# Substitutions in a minibinder against a Mycolicibacterium DUF402 protein

The target was a DUF402 domain-containing protein from an unclassified Mycolicibacterium.

Target sequence: MTTAAVVRFYLVRDGDGRVCWLAAVTGEGWSQRVYGWVPDLDAFVANDPLTLDCQIDRELSYEPLTAEQAADVVEAGLIGRLADDEGLHDLLRVMSAEPRRLDRGVLSGPGCVR

Starting binder sequence: KKKKIVIKYLLRRILKEVFDEYLEAYDKLSKNGGKEKIIVVESIFEIFKEFVKYMEKNPSEEAIEKVEEKKNVVIKIIKELQ

Co-folded model of the target and the binder:
């Protein structure tokens, strides 16, 4: 028997309170992996800097969201497209090459087991 | 601002790579009773982390190149110690 992995969602803000990422997190402790929503790619893409922040630096704030709230963030366009900012085109290129992803279907997942 | 964000992202990705190497070494050394080597590996990682933070203050393509060079040396040393 296999069980679906639980995905936890967070709205990520910098020290000034500005929204930076919508994060999807899998795993626990040192095996946590953080994925950032990239509208351009319609996917959560592995985000090693965010994973590192969760593990060591703790410089950003992570506001827990339900899957419904995370879906609302996606639908509202709160996280802007990287293509719309010329200064972020190199970042879009980097994220486009990243194979570790969660598809948007995780926003519709069954929720916690039990 | 805009180039700063991308450079910071790339620098932190390199730091994560070294951190993962450190965690692997920590685990192996813990299982083999290598506590003195664990202290050395931790110190090496902390020095590298501070180097990356210093480079983040002056973000540039050159900073990325320097951090990549140091990463290769640090990973080699950590692997040798385990």
């Amino acid at each position: 028997m296999t069980t679906a992995a639980v995905v936890r969602f967070y709205l990520v803000r910098d020290g000034d309170g500005r929204v930076c990422w919508l994060a999807a997190v899998t795993g626990e402790g040192w095996s946590q992996r953080v994925y950032g929503w990239v509208p351009d790619l319609d996917a959560f893409v592995a985000n090693d800097p965010l994973t590192l922040d969760c593990q060591i630096d703790r410089e950003l704030s992570y506001e827990p969201l339900t899957a419904e709230q995370a879906a609302d963030v996606v639908e509202a366009g709160l996280i802007g497209r990287l293509a719309d900012d010329e200064g972020l085109h190199d970042l879009l290129r980097v994220m486009s090459a990243e194979p570790r992803r969660l598809d948007r279907g995780v926003l519709s997942g069954p929720g916690c087991v039990r | 601002k805009k180039k700063k964000i991308v450079i910071k992202y790339l620098l932190r990705r390199i730091l994560k790579e070294v951190f993962d190497e450190y965690l692997e070494a920590y685990d192996k050394l813990s299982k083999n009773g290598g506590k003195e080597k664990i202290i050395v590996v931790e110190s090496i990682f902390e020095i590298f982390k501070e180097f990356v933070k210093y480079m983040e203050k002056n973000p540039s393509e050159e900073a990325i190149e320097k951090v990549e060079e140091k990463k290769n040396v640090v990973i080699k040393i950590i692997k040798e110690l385990q």

All structures and binding outcomes described here were predicted by computation, and none was measured.

## The central stretch of binder helix 1

Carrying R13K/K16T, the binder was predicted to attach to the target far less firmly than its parent, the starting design. In the parent, both positions lay in helix 1, with R13 resting on target D48 and K16 extending across target D48, T51 and L52. The mutant could not be placed on the target with confidence, so its contacts could not be read. Threonine is shorter than lysine and less suited to a helix, which may have mattered, although this mutant alone could not separate the two substitutions.

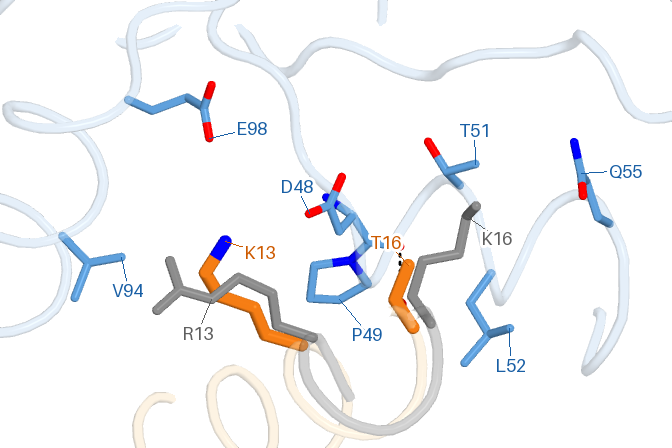
R13K/K16T near target D48, T51 and L52, with old side chains in gray, new ones in orange and target residues in blue. Dashes in these pictures mark polar contacts in a single prediction; the text follows the consensus of the predictions, so the two can differ.

On the next prediction, L10R would make binding much weaker. Binder L10, also in helix 1, had packed against target V94, whereas the arginine found no stable partner. A hydrophobic pairing between two helices was thus lost, probably because a valine offers nothing to a charged guanidinium group. The starting design remained the parent.

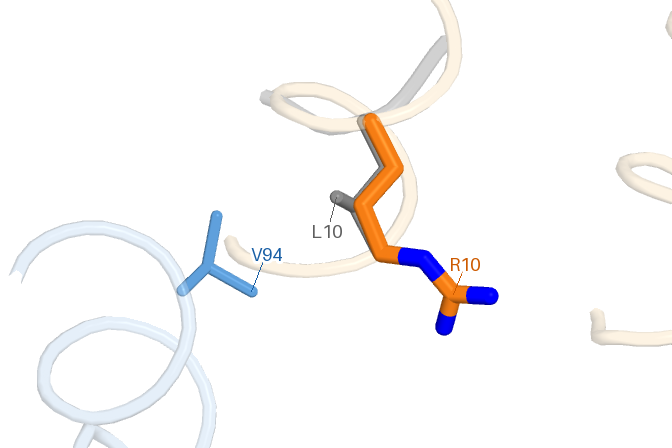
L10R beside target V94.

## The binder's N-terminal end and the target's 48–57 helix

K3S/V6A was expected to leave the binder holding the target more tightly, and this mutant became the parent. Binder K3, in the loop before helix 1, had made no lasting contact, but S3 lay against target D90 and formed a backbone hydrogen bond with it. Binder V6 had touched target D90 and L91, and the smaller A6 kept only D90. Nearby, binder I5 now packed on target L88, while binder Y9 reached target V94 and hydrogen-bonded to the backbone of target A46. Smaller side chains may have let this end of the helix settle more snugly, though neither substitution could be credited alone.

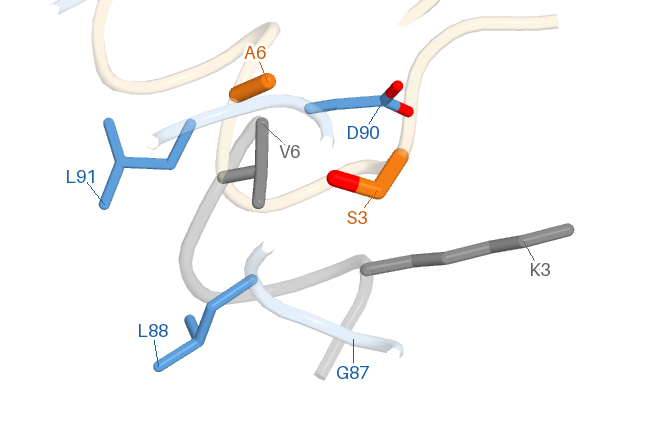
K3S/V6A with target G87, L88, D90 and L91.

With R12N, the binder was predicted to attach far less firmly. From helix 1, R12 had packed on target P49 and formed a salt bridge with target D57. The asparagine touched target P49 and L52 but, being short and neutral, could not keep the ion pair. Binder K53 paired with D57 instead, apparently without making up for the arginine.

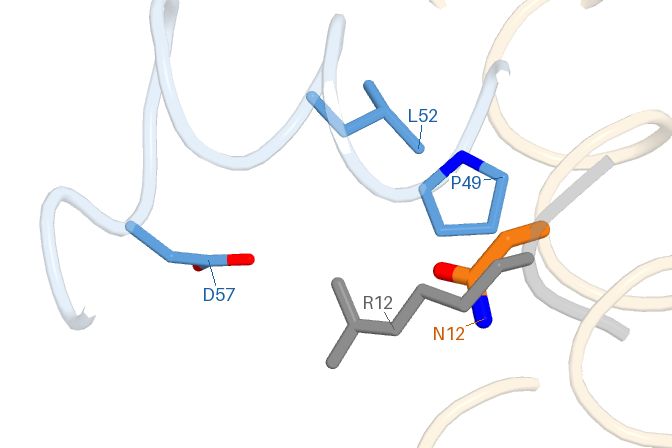
R12N among target P49, L52 and D57.

According to the model, K2S would make binding essentially no different. Binder K2, in the N-terminal loop, had only grazed target D90, and the serine made no persistent contact. The position seemed to contribute little, and the parent was retained.

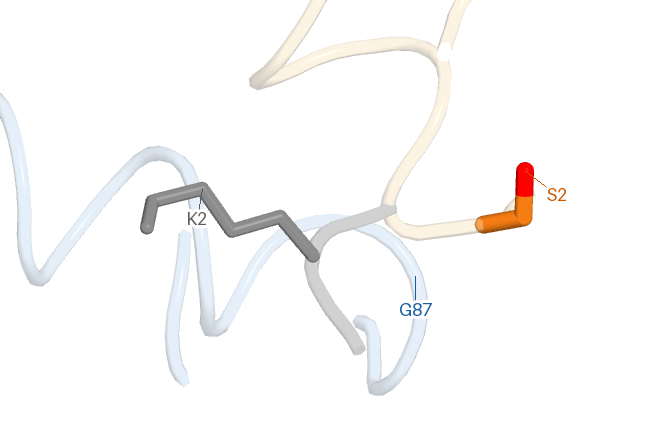
K2S near target G87, with the old binder superimposed on the new pose.

K16V left the binder with a much looser predicted hold on the target. Binder K16 had lain across target D48, T51 and L52, despite the nearby positive charge of target R33. Valine kept D48 and L52 but lost T51, the binder shifted on the target, and binder Y9 lost its contact with target M95. Together with the earlier threonine mutant, this suggested that a short, β-branched side chain was a poor replacement for the long arm of lysine.

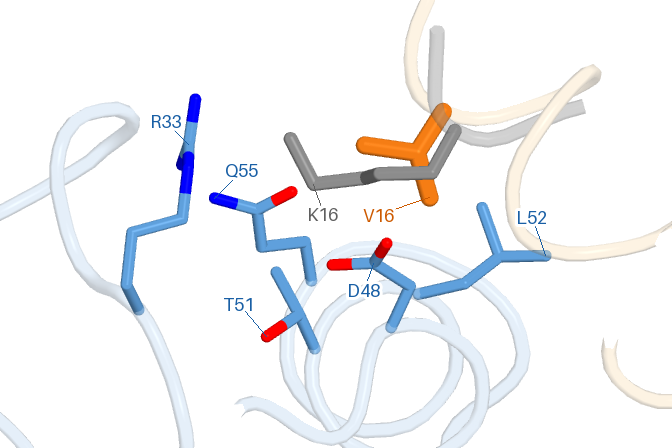
K16V with target R33, D48, T51, L52 and Q55.

Carrying R13K alone, the binder was expected to attach with about equal firmness, and the substitution was not kept. Like the arginine, the lysine packed on target D48 and sat close to the like charge of target R100. It also formed salt bridges with target D48 and E98, which brought no evident benefit, perhaps because exposed ion pairs compete with water. This tolerance pointed to K16T as the likelier cause of the first mutant's decline, although the parent had since changed.

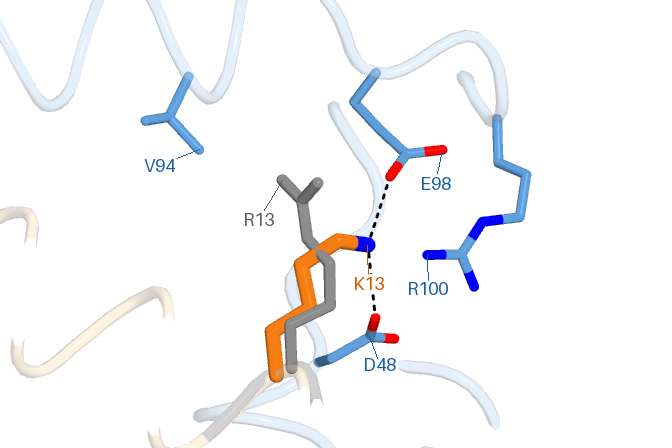
R13K with target D48, V94, E98 and R100.

## Target W30 and the length of binder helix 1

On this prediction, L23G would make binding stronger. Binder L23, farther along helix 1, had packed on W30 in a target loop. Glycine scarcely touched the tryptophan, but binder Y22 and Y26 now both packed against it. Glycine usually destabilizes a helix, yet here removing the leucine appears to have made room for the tyrosine rings to meet the indole. The mutant, now carrying K3S/V6A/L23G, became the parent.

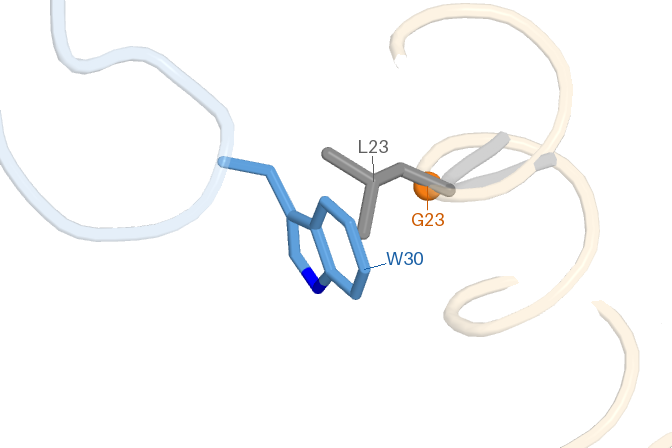
L23G beside target W30.

L10Q/E56K was expected to leave the binder holding the target far less tightly. Binder Q10 still touched target V94, as the leucine had, while binder position 56, in helix 2, had no stable target contact as either glutamate or lysine. In view of L10R, the likelier cause was a polar group placed against the valine. An effect of the charge reversal on the binder itself could not be excluded.

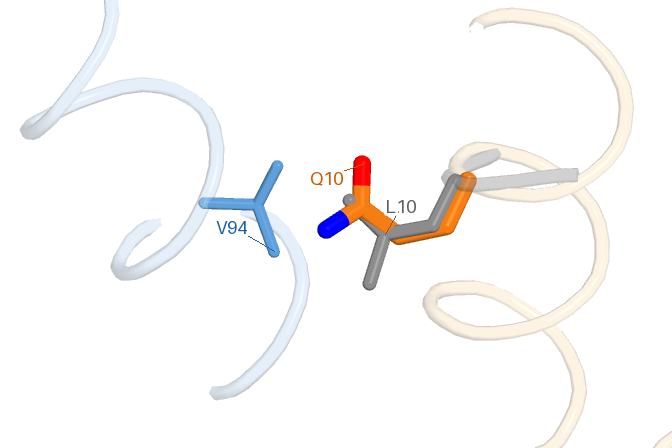
L10Q beside target V94.

With I5T/K49R, the binder was predicted to attach about as firmly as the parent, which was retained. Binder I5 had packed on target L88, whereas the smaller, more polar threonine only brushed target G87, L88 and L91. In helix 2, binder K49 had made marginal contact with target I56, and the arginine packed on it and formed a salt bridge with target D57. A loss at one site may have offset a gain at the other, or both may have been minor.

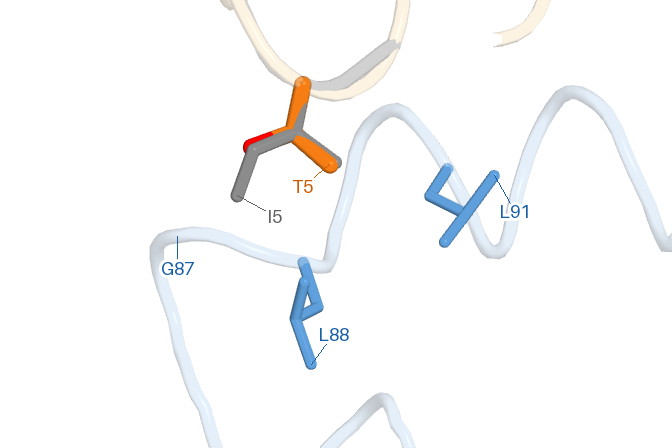
I5T near target G87, L88 and L91.

By the same modelling, R13Q/I47S would make little difference to binding, and it was not carried forward. Binder Q13 packed on target D48 as the arginine had, and binder position 47, in helix 2, had no lasting target contact before or after. Since both lysine and glutamine were accommodated, position 13 seemed to accept a long polar side chain with or without a charge.

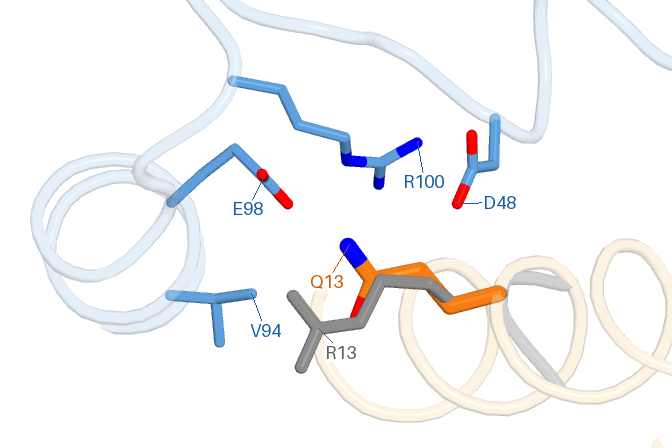
R13Q with target D48, V94, E98 and R100.

K16L left the binder with a looser predicted hold on the target. The leucine preserved the lysine's contacts with target D48, T51 and L52, and it packed on target R33 where the lysine had presented a like charge. However, binder Y9 again lost target M95. The decline was milder than with valine, consistent with a need for reach at position 16, but the local contacts did not fully explain why lysine was preferred.

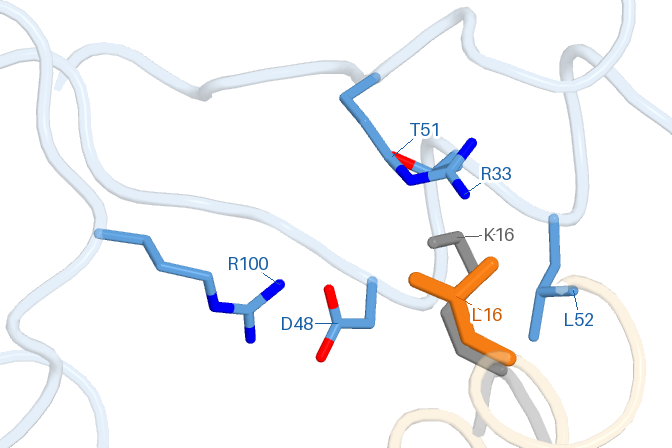
K16L with target R33, D48, T51, L52 and R100.

## The target's helical faces around L91 and L52

Carrying A6L/Y9P, the binder was predicted to attach far less firmly. Binder A6 had rested on target D90, while binder Y9 had hydrogen-bonded to the backbone of target A46 and packed among target N47, P49, L91, V94 and M95. No reliable placement emerged for the mutant. Proline lacks both the ring and hydroxyl of tyrosine and tends to break a helix, and leucine may have crowded the space occupied by alanine. Either change, or both, could have been responsible.

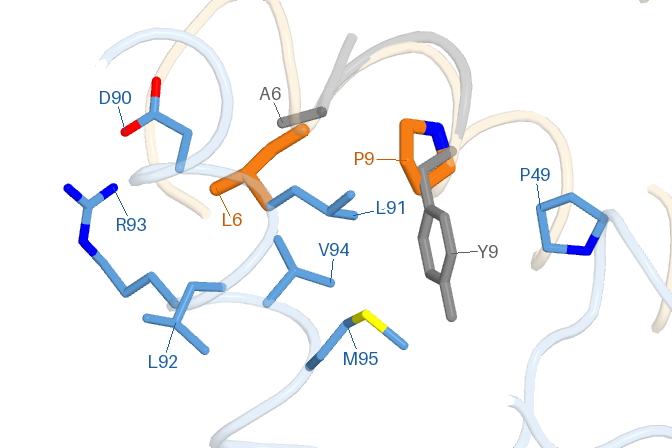
A6L/Y9P near target P49, D90, L91, V94 and M95, with the mutant superimposed on the parent's pose.

On this prediction, I5K/L15M would make binding weaker. Both helix 1 positions kept their partners, with binder K5 on target L88 and binder M15 on target L52, so the contacts alone did not account for the result. A charged lysine may have suited the target leucine less well than isoleucine did, or the more flexible methionine may have packed less firmly than leucine.

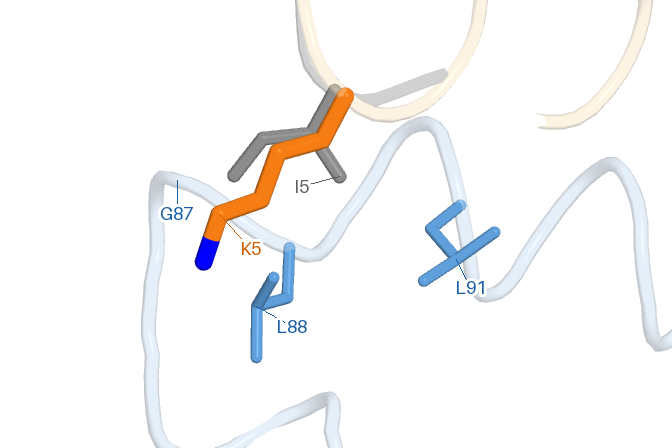
I5K near target G87, L88 and L91.

K2E/F19H was expected to leave the binder holding the target about as tightly, and the parent was kept. Where binder K2 had grazed target D90, the glutamate placed a like charge nearby. In helix 1, H19 retained the phenylalanine's packing on target W30, L52, Q55 and I56, and binder K16 gained a hydrogen bond to target Q55. A smaller, more polar ring therefore appeared able to fill this site, at least in this combination.

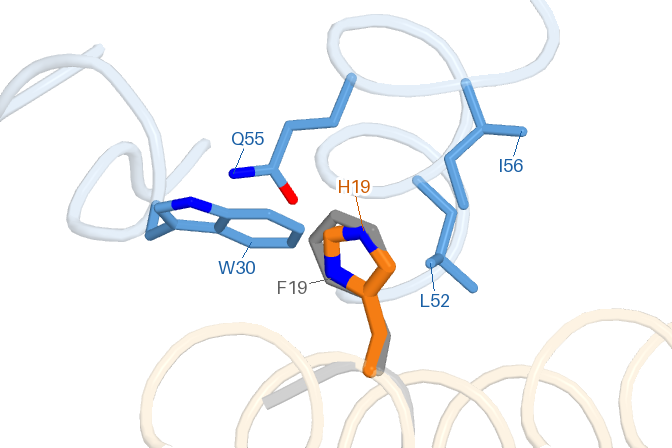
F19H among target W30, L52, Q55 and I56.

With L10A/L15I, the binder was predicted to attach far less firmly. Binder A10 no longer reached target V94, although I15 still packed on target L52. Binder Y9 also lost target M95, and binder R12 lost target L52. A new hydrogen bond from binder S3 to target D90, and salt bridges from binder K49 and K53 to target D57, did not compensate. The lost leucine at position 10 was the likelier cause, given the other mutants there, but the β-branched isoleucine may have contributed.

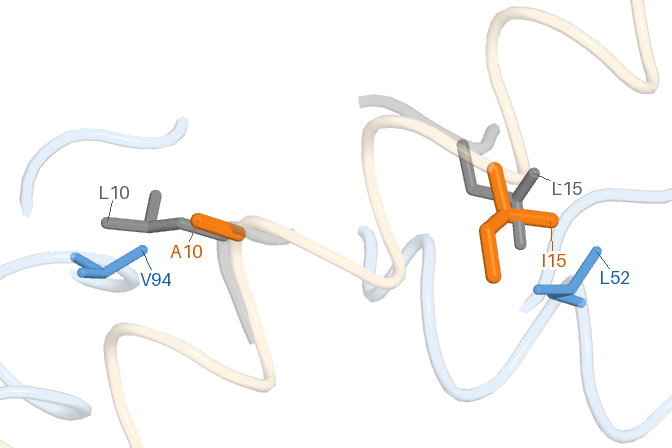
L10A/L15I with target V94 and L52.

## The complete interface

The best design was K3S/V6A/L23G. It was predicted to bind far better than the starting design, and its interface was modelled with confidence.

Final binder sequence: KKSKIAIKYLLRRILKEVFDEYGEAYDKLSKNGGKEKIIVVESIFEIFKEFVKYMEKNPSEEAIEKVEEKKNVVIKIIKELQ

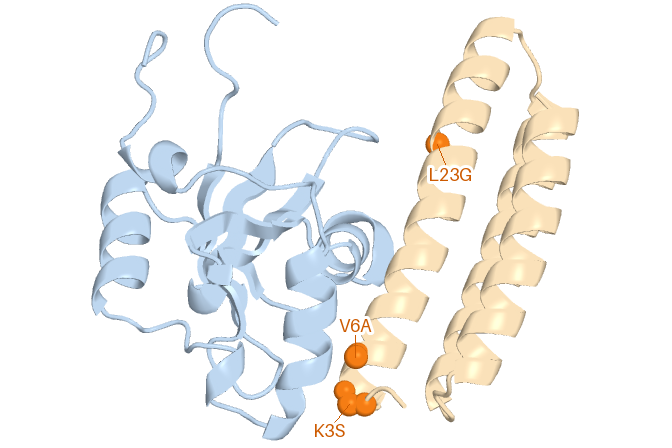
The final complex, with the target in pale blue, the binder in pale orange and the side chains that differ from the start as orange spheres.

The predictions favored a binder whose first helix ran from target L88 and D90, across V94 and L52, to W30. At its core were Y9, joining the target's 46–49 stretch to its L91–M95 face, a hydrophobic leucine at position 10 against target V94, an arginine at 12 paired with target D57, and a long lysine at 16 across target D48, T51 and L52. Binder I5 and L15 covered target L88 and L52, and a ring at 19 sat between target W30 and I56, with binder F45 also on I56. At the far end, binder D20 paired with target R33 and binder D27 hydrogen-bonded to target W30.

The models also preferred small residues at both ends of this interface: S3 and A6 together beside target D90, and G23 leaving W30 accessible to binder Y22 and Y26. Positions 2 and 13 tolerated several polar side chains, and extra salt bridges did not by themselves improve predicted binding. The predictions argued against charged, polar or very small residues at 10, a short neutral residue at 12, valine, leucine or probably threonine at 16, and proline at 9 combined with added bulk at 6.